Side-chain swaps in an antibody Fv modelled against archaeal Gar1

The target was the archaeal H/ACA RNA-protein complex protein Gar1.

Target sequence: MQRLGRISNISPSGNAIVKAENPPKIGSEVVDENLVVIGKVFDIIGPVSAPYAVIKPTVKEPAKMVNKPVYLLLPKTKRSRRDNE

Starting Fv, numbered sequentially along each chain: VH: EVQLVQSGAEVKKPGASVKVSCKASGYNINDNFMHWVRQAPGQGLEWIGGIVPQFGLRKYRQKFQGRVTMTADTSTSTVYMELSSLRSEDTAVYYCAREDLDDDDDNDIGTPDVWGQGTLVTVSS VL: DVQVTQSPSSLSASVGDRVTITCRSSQSLEYENGVMALSWYLHKPGKAPQLLIYETDFLASGVPDRFSGSGSGTDFTLTISSLQPEDFATYYCMQDRELPYTFGQGTKVEIK

Co-folded model of the target and the binder:
Amino acid sequence: MQRLGRISNISPSGNAIVKAENPPKIGSEVVDENLVVIGKVFDIIGPVSAPYAVIKPTVKEPAKMVNKPVYLLLPKTKRSRRDNE
Amino acid sequence: EVQLVQSGAEVKKPGASVKVSCKASGYNINDNFMHWVRQAPGQGLEWIGGIVPQFGLRKYRQKFQGRVTMTADTSTSTVYMELSSLRSEDTAVYYCAREDLDDDDDNDIGTPDVWGQGTLVTVSS
Amino acid sequence: DVQVTQSPSSLSASVGDRVTITCRSSQSLEYENGVMALSWYLHKPGKAPQLLIYETDFLASGVPDRFSGSGSGTDFTLTISSLQPEDFATYYCMQDRELPYTFGQGTKVEIK
Repeated sequence: MQRLGRISNISPSGNAIVKAENPPKIGSEVVDENLVVIGKVFDIIGPVSAPYAVIKPTVKEPAKMVNKPVYLLLPKTKRSRRDNE
Repeated sequence: EVQLVQSGAEVKKPGASVKVSCKASGYNINDNFMHWVRQAPGQGLEWIGGIVPQFGLRKYRQKFQGRVTMTADTSTSTVYMELSSLRSEDTAVYYCAREDLDDDDDNDIGTPDVWGQGTLVTVSS
Repeated sequence: DVQVTQSPSSLSASVGDRVTITCRSSQSLEYENGVMALSWYLHKPGKAPQLLIYETDFLASGVPDRFSGSGSGTDFTLTISSLQPEDFATYYCMQDRELPYTFGQGTKVEIK
């Protein structure tokens, strides 16, 4: 689990914007400080050295999350039962 | 080599509190999600909640909100679960269980895989 | 919350029998990458629960290959291909797709 950052604002299209403290993967689930899923990483924008994560919210009032820390749940890895045969 | 050793059995009166400890060895508790699960007599397993010590994040099942508190002491590699306002239906064996949250890609299991031996809590008048 | 329901609640079988236990979730346990977050545990009185299967069909370390898992979306199966005396236990499925994690009610397997 990694800290993604604090939500800085909500975009005009209703997405949460986070300056990424750790580079996320698109599709990663994002949780709040209560381990509640609040959305998924929809896009990554800005310079490579200072990327921003665009979070598509799954909660009704994402503006209440502004200035709160959010965290990445890393996707579980799909594995073969016999990955070395 | 990861082991979880829990505190001993306890007998409590209704309305009291109990604090169960879970000491980890062979691993860093900051890389873990520590879960608590109980089994009442004649019942199945029931998830109570958990704590992520690295960030101090907690989640409790709704029925325990307001009665349970989970804490961690990283200096002693110990996690605690405190349950207050005890009732007879809280009589159960309480287990801690770790889920590895390490970002290493090697053998991610994604579920609790190491369990403590259990702590019997008996609530009787 | 995601609910999971096991069937049967109990069964009796002889050593060598094939045993099948089913688990159904109230919603899909699938991630976009195809991982299905359903685990199986074995529990004996006086012992800690033991992880058998994770992510629907992966065996945990040290678990004999007579145990196998399968499933899709909401319907999951644990199979014991040839029941052994040490397999007398209660078996639980658990969804780990989202918090709170939830267990099935358990299946008690009794050896005849």

Every statement about binding was inferred from computed structures, and nothing was measured.

The first variant combined heavy-chain L101Y with light-chain V35L and Y54Q, and was expected to reduce affinity relative to the starting design. Heavy-chain Leu101 had packed against target Met1 and shared a backbone hydrogen bond with it, whereas tyrosine only grazed it. Light-chain Leu35 kept valine's contacts with target Lys76 and Lys78 but lost Thr77, and light-chain Gln54 just reached target Arg79. The looser hold on Met1 was a plausible cause. The starting design remained the current lead.

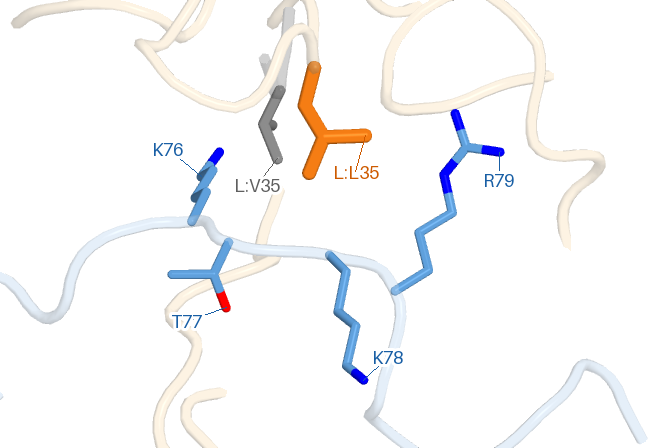
Light-chain V35L, with the old side chain in gray, the new one in orange, and target Lys76, Thr77, Lys78 and Arg79 in blue. The close-ups each come from a single predicted structure, whose polar contacts are dashed; only those that persist from model to model count as bonds in the text.

Heavy-chain V52N and F55P, made with light-chain G34R, were expected to reduce affinity sharply. Heavy-chain Phe55 had rested against target Met1, Gln2, Arg3 and Tyr71, with heavy-chain Val52 also on Met1, while light-chain Gly34 had hardly met target Lys78. The variant could not be placed reliably, so the loss of nonpolar packing was only a likely explanation.

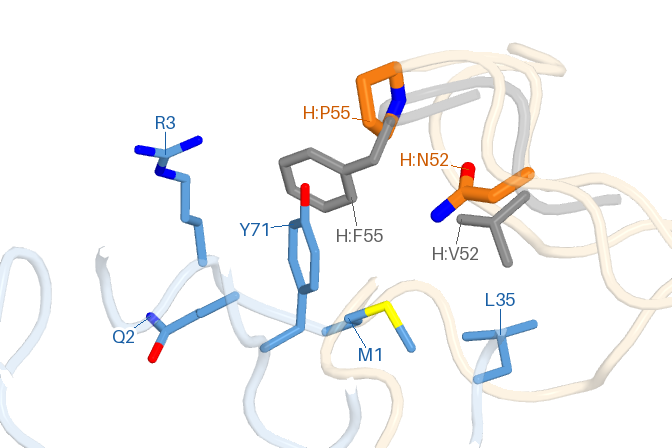
Heavy-chain F55P and V52N, laid onto the earlier design's pose, with target Met1, Gln2, Arg3, Leu35 and Tyr71.

A large drop in affinity was also predicted for heavy-chain F33Y and D108N with light-chain N33F. In the current lead, heavy-chain Phe33 lay against target Leu35, light-chain Asn33 hydrogen-bonded to the backbone of target Lys76, and heavy-chain Asp108 was peripheral. A phenylalanine side chain cannot supply that hydrogen bond, but no dependable model of the complex emerged to show which swap mattered.

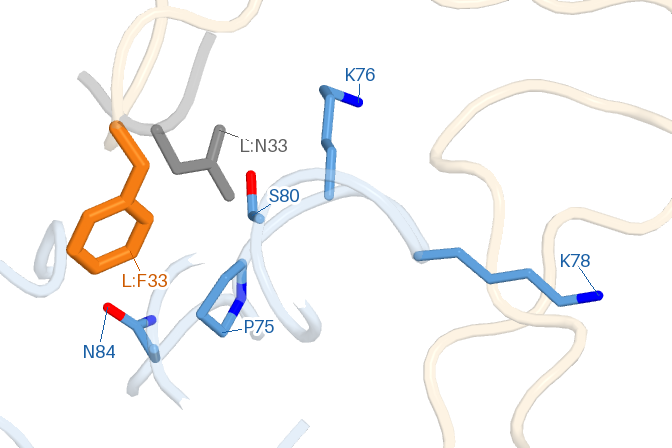
Light-chain N33F beside target Pro75, Lys76, Lys78, Ser80 and Asn84.

The next variant carried heavy-chain L57V and N107Y with light-chain R97Y, and was expected to reduce affinity greatly. Its binding position was uncertain. Heavy-chain Leu57 had nestled against target Glu33, Leu35 and Tyr71, and light-chain Arg97 had formed a salt bridge with target Glu29, despite lying near target Lys40. Shortening the leucine or removing the charge could have been costly, while heavy-chain Asn107 had no stable contact to lose.

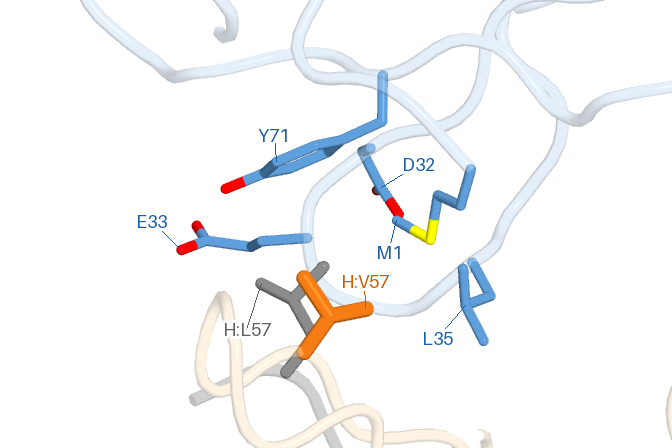
Heavy-chain L57V among target Met1, Asp32, Glu33, Leu35 and Tyr71.

Light-chain F58W and D96L were expected to leave affinity about unchanged and were not kept. The tryptophan stayed against target Arg79 and exchanged Arg81 for Ser80. Light-chain Leu96 gave up aspartate's salt bridge and backbone hydrogen bond to target Lys76, which also lost its bond to heavy-chain Gly110. Heavy-chain Glu99 paired with that lysine instead, perhaps compensating.

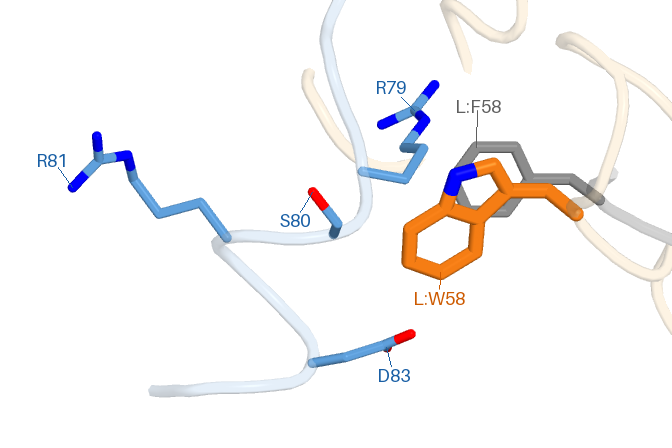
Light-chain F58W with target Arg79, Ser80, Arg81 and Asp83.

Pairing heavy-chain R58Q with light-chain E55D made little difference to predicted affinity, and the current lead stood. Heavy-chain position 58 remained at the fringe of the interface. Light-chain Asp55 formed salt bridges with target Lys76 and Arg79 that glutamate had not, but light-chain Asp96 lost its backbone hydrogen bond to Lys76, so gains and losses may have cancelled.

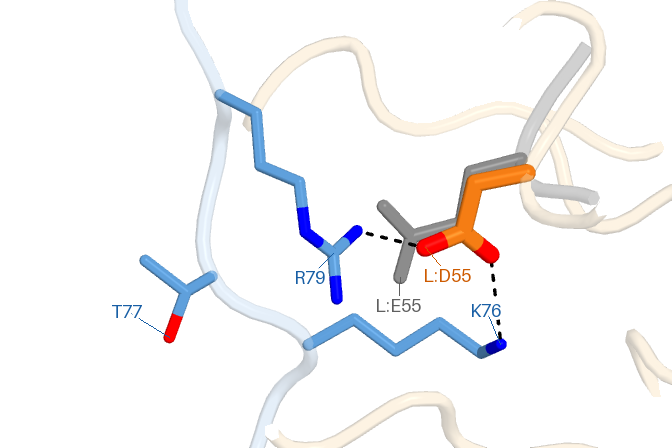
Light-chain E55D near target Lys76, Thr77 and Arg79.

Heavy-chain F33I and R58K were likewise expected to have little effect on affinity and were set aside. Isoleucine largely withdrew from target Leu35, and lysine, like arginine, only skimmed target Glu33, Asn34 and Leu35. A new hydrogen bond from light-chain Tyr54 to target Arg79 may have offset the lost packing.

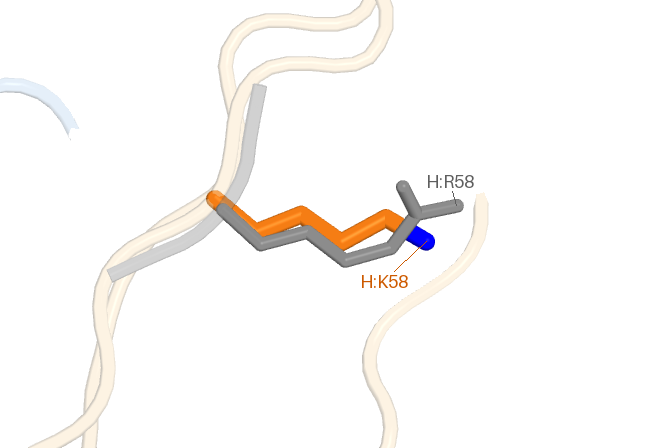
Heavy-chain R58K, with no target residue close enough to be drawn.

Heavy-chain D102T together with light-chain E32D and L59R was expected to enhance affinity, and this variant became the current lead. Light-chain Asp32 preserved the salt bridge to target Lys40 with a shorter side chain, and the other swapped positions had no persistent contact before or after. Elsewhere, heavy-chain Leu57 gained packing with target Met1, and heavy-chain Asp103 gained a salt bridge with target Lys78. The benefit may therefore have been indirect and could not be assigned to one swap.

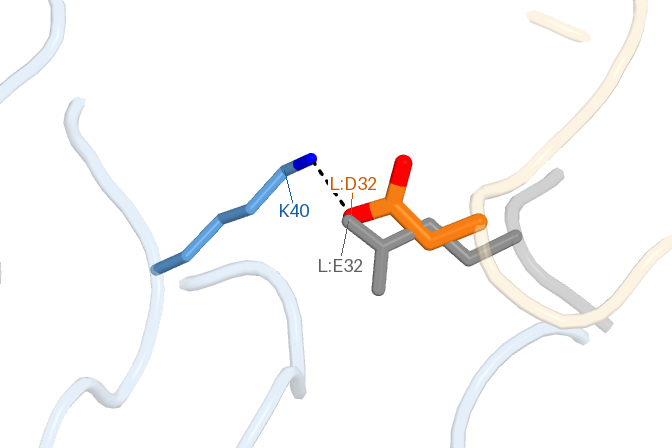
Light-chain E32D beside target Lys40.

On this new background, heavy-chain R58K, T102W and G110Y were expected to reduce affinity. Within the heavy chain, Lys58 stayed marginal, Trp102 brushed target Leu74, and Tyr110 added packing against target Lys76 while keeping glycine's backbone hydrogen bond to it. These contacts did not explain the decline.

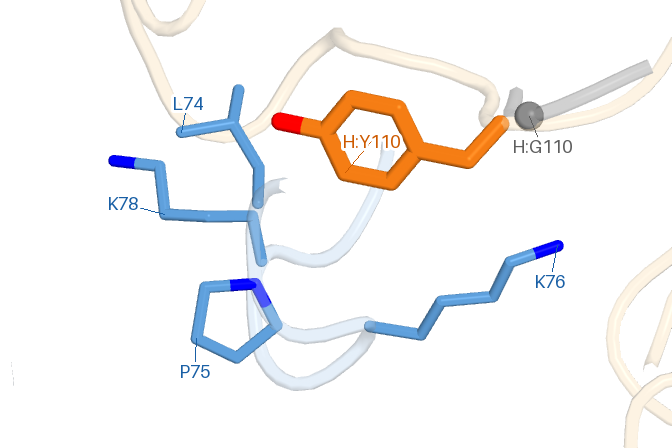
Heavy-chain G110Y with target Leu74, Pro75, Lys76 and Lys78.

Predicted affinity fell with light-chain Y31D and F58D. Light-chain Tyr31 had packed against target Glu29, Lys76 and Thr77, whereas aspartate scarcely reached Lys76. Light-chain position 58 traded packing on target Arg81 for a salt bridge with Lys78, which engaged light-chain Glu55 and Asp57 but left heavy-chain Asp103. Losing the tyrosine ring, along with a new approach of light-chain Asp32 to the like-charged target Glu29, may have outweighed those gains.

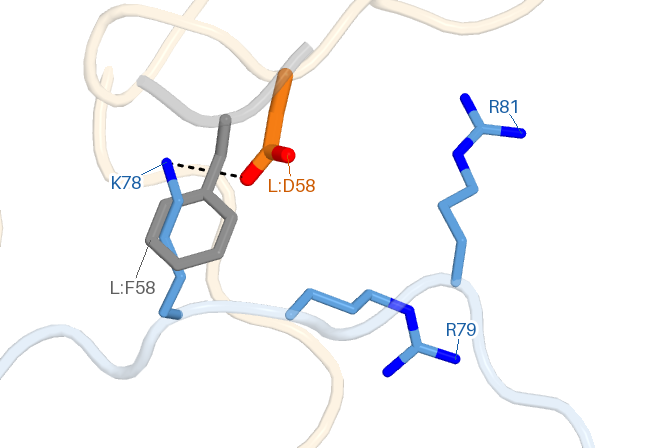
Light-chain F58D with target Lys78, Arg79 and Arg81.

Heavy-chain L57G and L101P were expected to reduce affinity severely, and no trustworthy arrangement of the complex was found. Glycine removed the side chain that had touched target Met1, Glu33, Leu35 and Tyr71. Proline, which constrains the backbone and lacks an amide hydrogen, may also have disrupted the backbone pairing of heavy-chain position 101 with target Met1.

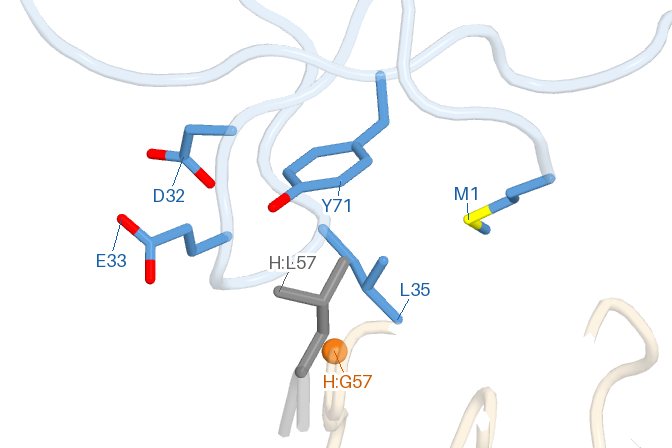
Heavy-chain L57G among target Met1, Asp32, Glu33, Leu35 and Tyr71.

With heavy-chain D104E, D108T and P112L, expected affinity was essentially unchanged, and the current lead was retained. In the heavy chain, position 104 lost a glancing contact, position 112 remained out of steady contact, and Thr108 gave up aspartate's salt bridge with target Arg79. The bridge from heavy-chain Asp103 to target Lys78 also disappeared, suggesting that these particular charge pairs contributed little.

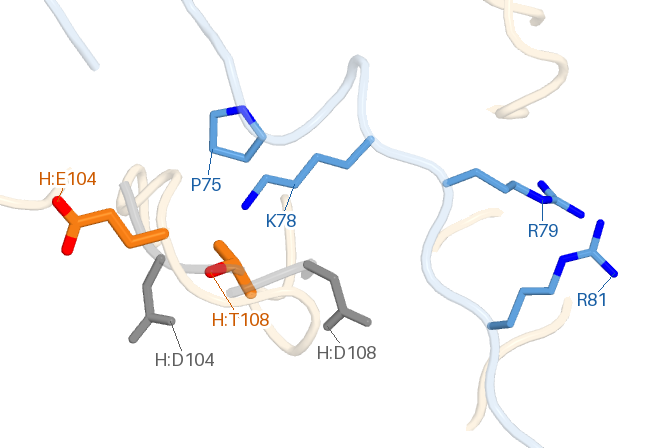
Heavy-chain D108T and D104E with target Pro75, Lys78, Arg79 and Arg81.

A variant bearing heavy-chain L57V and G110M was expected to reduce affinity markedly. Valine still met target Glu33, Leu35 and Tyr71 but no longer Met1. Methionine kept the backbone hydrogen bond to target Lys76 and added packing against Leu74, Lys76 and Lys78. The Fv shifted on the target, suggesting that the shorter valine, the bulk replacing glycine, or both had disturbed the fit.

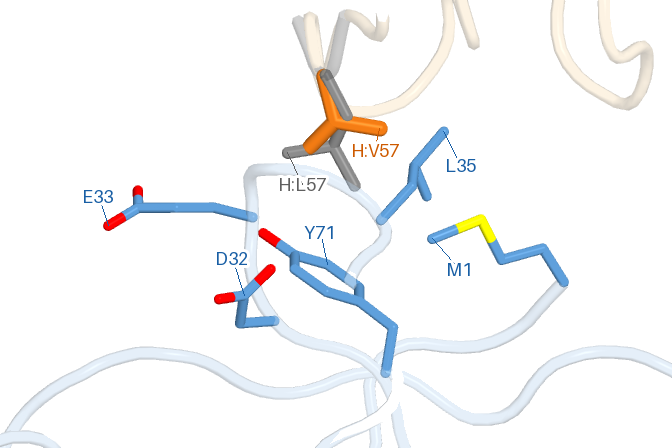
Heavy-chain L57V with target Met1, Asp32, Glu33, Leu35 and Tyr71.

Much weaker binding was predicted for heavy-chain F55M and D103F. Methionine retained the ring's contacts with target Met1, Gln2 and Tyr71 but lost Arg3. Heavy-chain Phe103 stayed against target Leu74 without aspartate's hydrogen bond to target Gln2 or its salt bridge to Lys78. The binding position moved here too, and either swap could have been responsible.

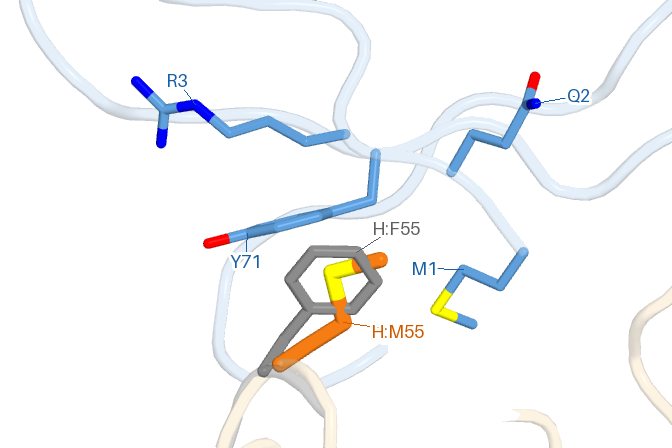
Heavy-chain F55M against target Met1, Gln2, Arg3 and Tyr71.

Heavy-chain K59Y with light-chain Y31N was expected to reduce affinity strongly. Heavy-chain Tyr59 lay against target Leu35, as lysine had. Light-chain Asn31 replaced the ring's packing on target Glu29, Lys76 and Thr77 with a hydrogen bond to the Lys76 backbone, possibly a poor exchange. Other losses included the hydrogen bond from light-chain Tyr101 to target Lys76.

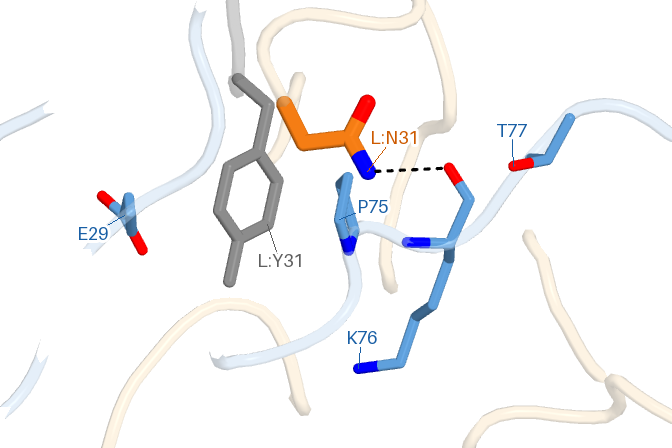
Light-chain Y31N beside target Glu29, Pro75, Lys76 and Thr77.

Combining heavy-chain V52Y and L57E with light-chain V35Y caused a steep fall in expected affinity, and the variant could not be positioned with confidence. Heavy-chain Val52 and Leu57 had both contacted target Met1 and Leu35, while light-chain Val35 had lain against target Arg81. Crowding by the tyrosines, or a charge placed against a largely nonpolar patch, could have accounted for the result.

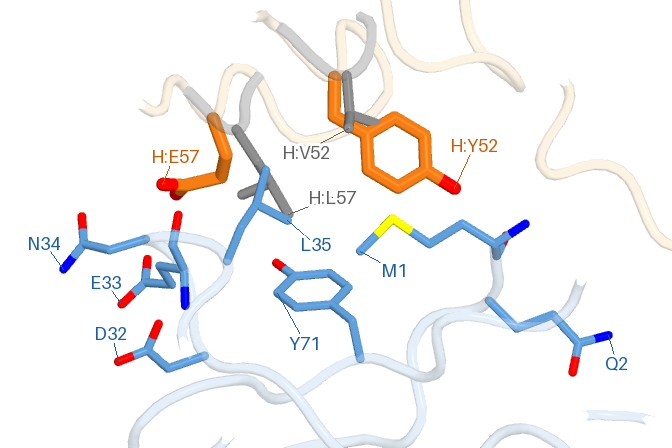
Heavy-chain L57E and V52Y, laid onto the earlier design's pose, near target residues including Met1, Glu33, Leu35 and Tyr71.

Heavy-chain R58K with light-chain Y31N was expected to reduce affinity. The lysine remained peripheral, the asparagine again traded ring packing for a bond to the backbone of target Lys76, and heavy-chain Leu57 and Leu101 lost packing on target Met1. Because R58K had appeared in a neutral variant, removal of the tyrosine was the likelier cause.

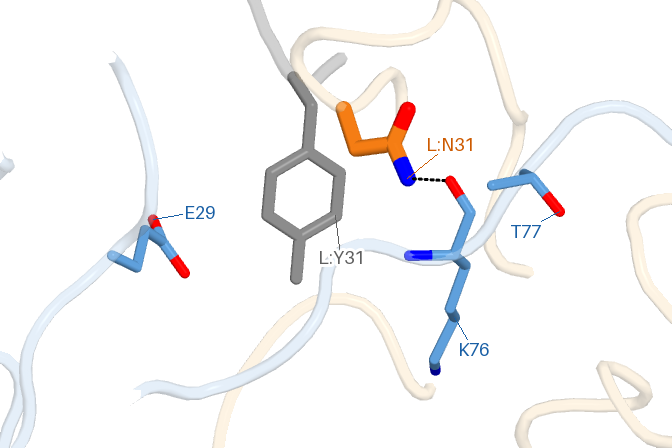
Light-chain Y31N with target Glu29, Lys76 and Thr77.

Light-chain A37S and F58D were expected to enhance affinity and were carried forward. Light-chain Ser37 hydrogen-bonded to target Lys76, where alanine had made no lasting contact, although light-chain Tyr101 lost its bond to that lysine. Light-chain Asp58 again exchanged packing on target Arg81 for a salt bridge with Lys78, which left heavy-chain Asp103 and engaged light-chain Glu55 and Asp57. Heavy-chain Asp106 also gained a backbone hydrogen bond to target Arg79. The contrast with the earlier F58D variant suggested that this acidic cluster was useful when light-chain Tyr31 was kept or Ser37 was added, but neither swap was tested alone.

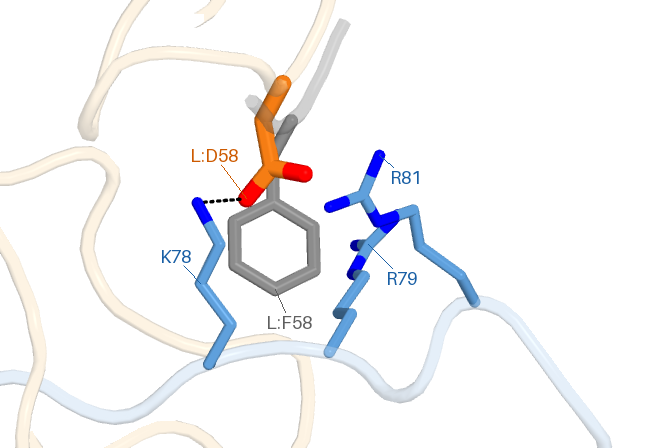
Light-chain F58D near target Lys78, Arg79 and Arg81.

This variant was the best overall, carrying heavy-chain D102T and light-chain E32D, A37S, F58D and L59R. It was expected to bind more tightly than the starting design, and its interface was modelled with moderate confidence.

Final Fv: VH: EVQLVQSGAEVKKPGASVKVSCKASGYNINDNFMHWVRQAPGQGLEWIGGIVPQFGLRKYRQKFQGRVTMTADTSTSTVYMELSSLRSEDTAVYYCAREDLTDDDDNDIGTPDVWGQGTLVTVSS VL: DVQVTQSPSSLSASVGDRVTITCRSSQSLEYDNGVMSLSWYLHKPGKAPQLLIYETDDRASGVPDRFSGSGSGTDFTLTISSLQPEDFATYYCMQDRELPYTFGQGTKVEIK

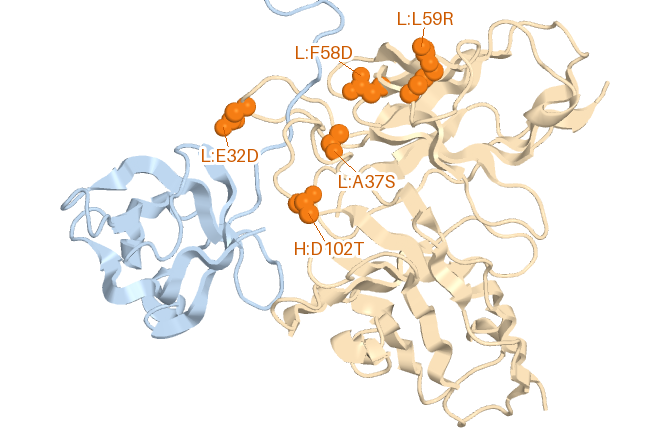
The whole final complex, with the target in pale blue, the binder in pale orange and side chains that differ from the start as orange spheres.

Taken together, the predictions favored nonpolar packing on the target patch around Met1, Leu35 and Tyr71. It came from an aromatic heavy-chain Phe55 and aliphatic heavy-chain Val52, Leu57 and Leu101, the last also pairing with the Met1 backbone. For the target's basic stretch from Lys76 to Arg79, they favored acidic and hydrogen-bonding partners: light-chain Glu55, Asp57 and Asp58 around Lys78, and light-chain Asn33, Ser37 and Asp96 at Lys76, alongside the ring of light-chain Tyr31. Light-chain Asp32 and Arg97 supplied opposite charges for target Lys40 and Glu29, respectively.

The predictions disfavored variants that shortened or charged heavy-chain Leu57, replaced heavy-chain Phe55 or Leu101, enlarged heavy-chain Gly110, or removed the ring of light-chain Tyr31, although all these swaps came in combinations. Extra contacts alone did not ensure higher expected affinity, and the favored designs kept those residues while adjusting the polar side chains around them.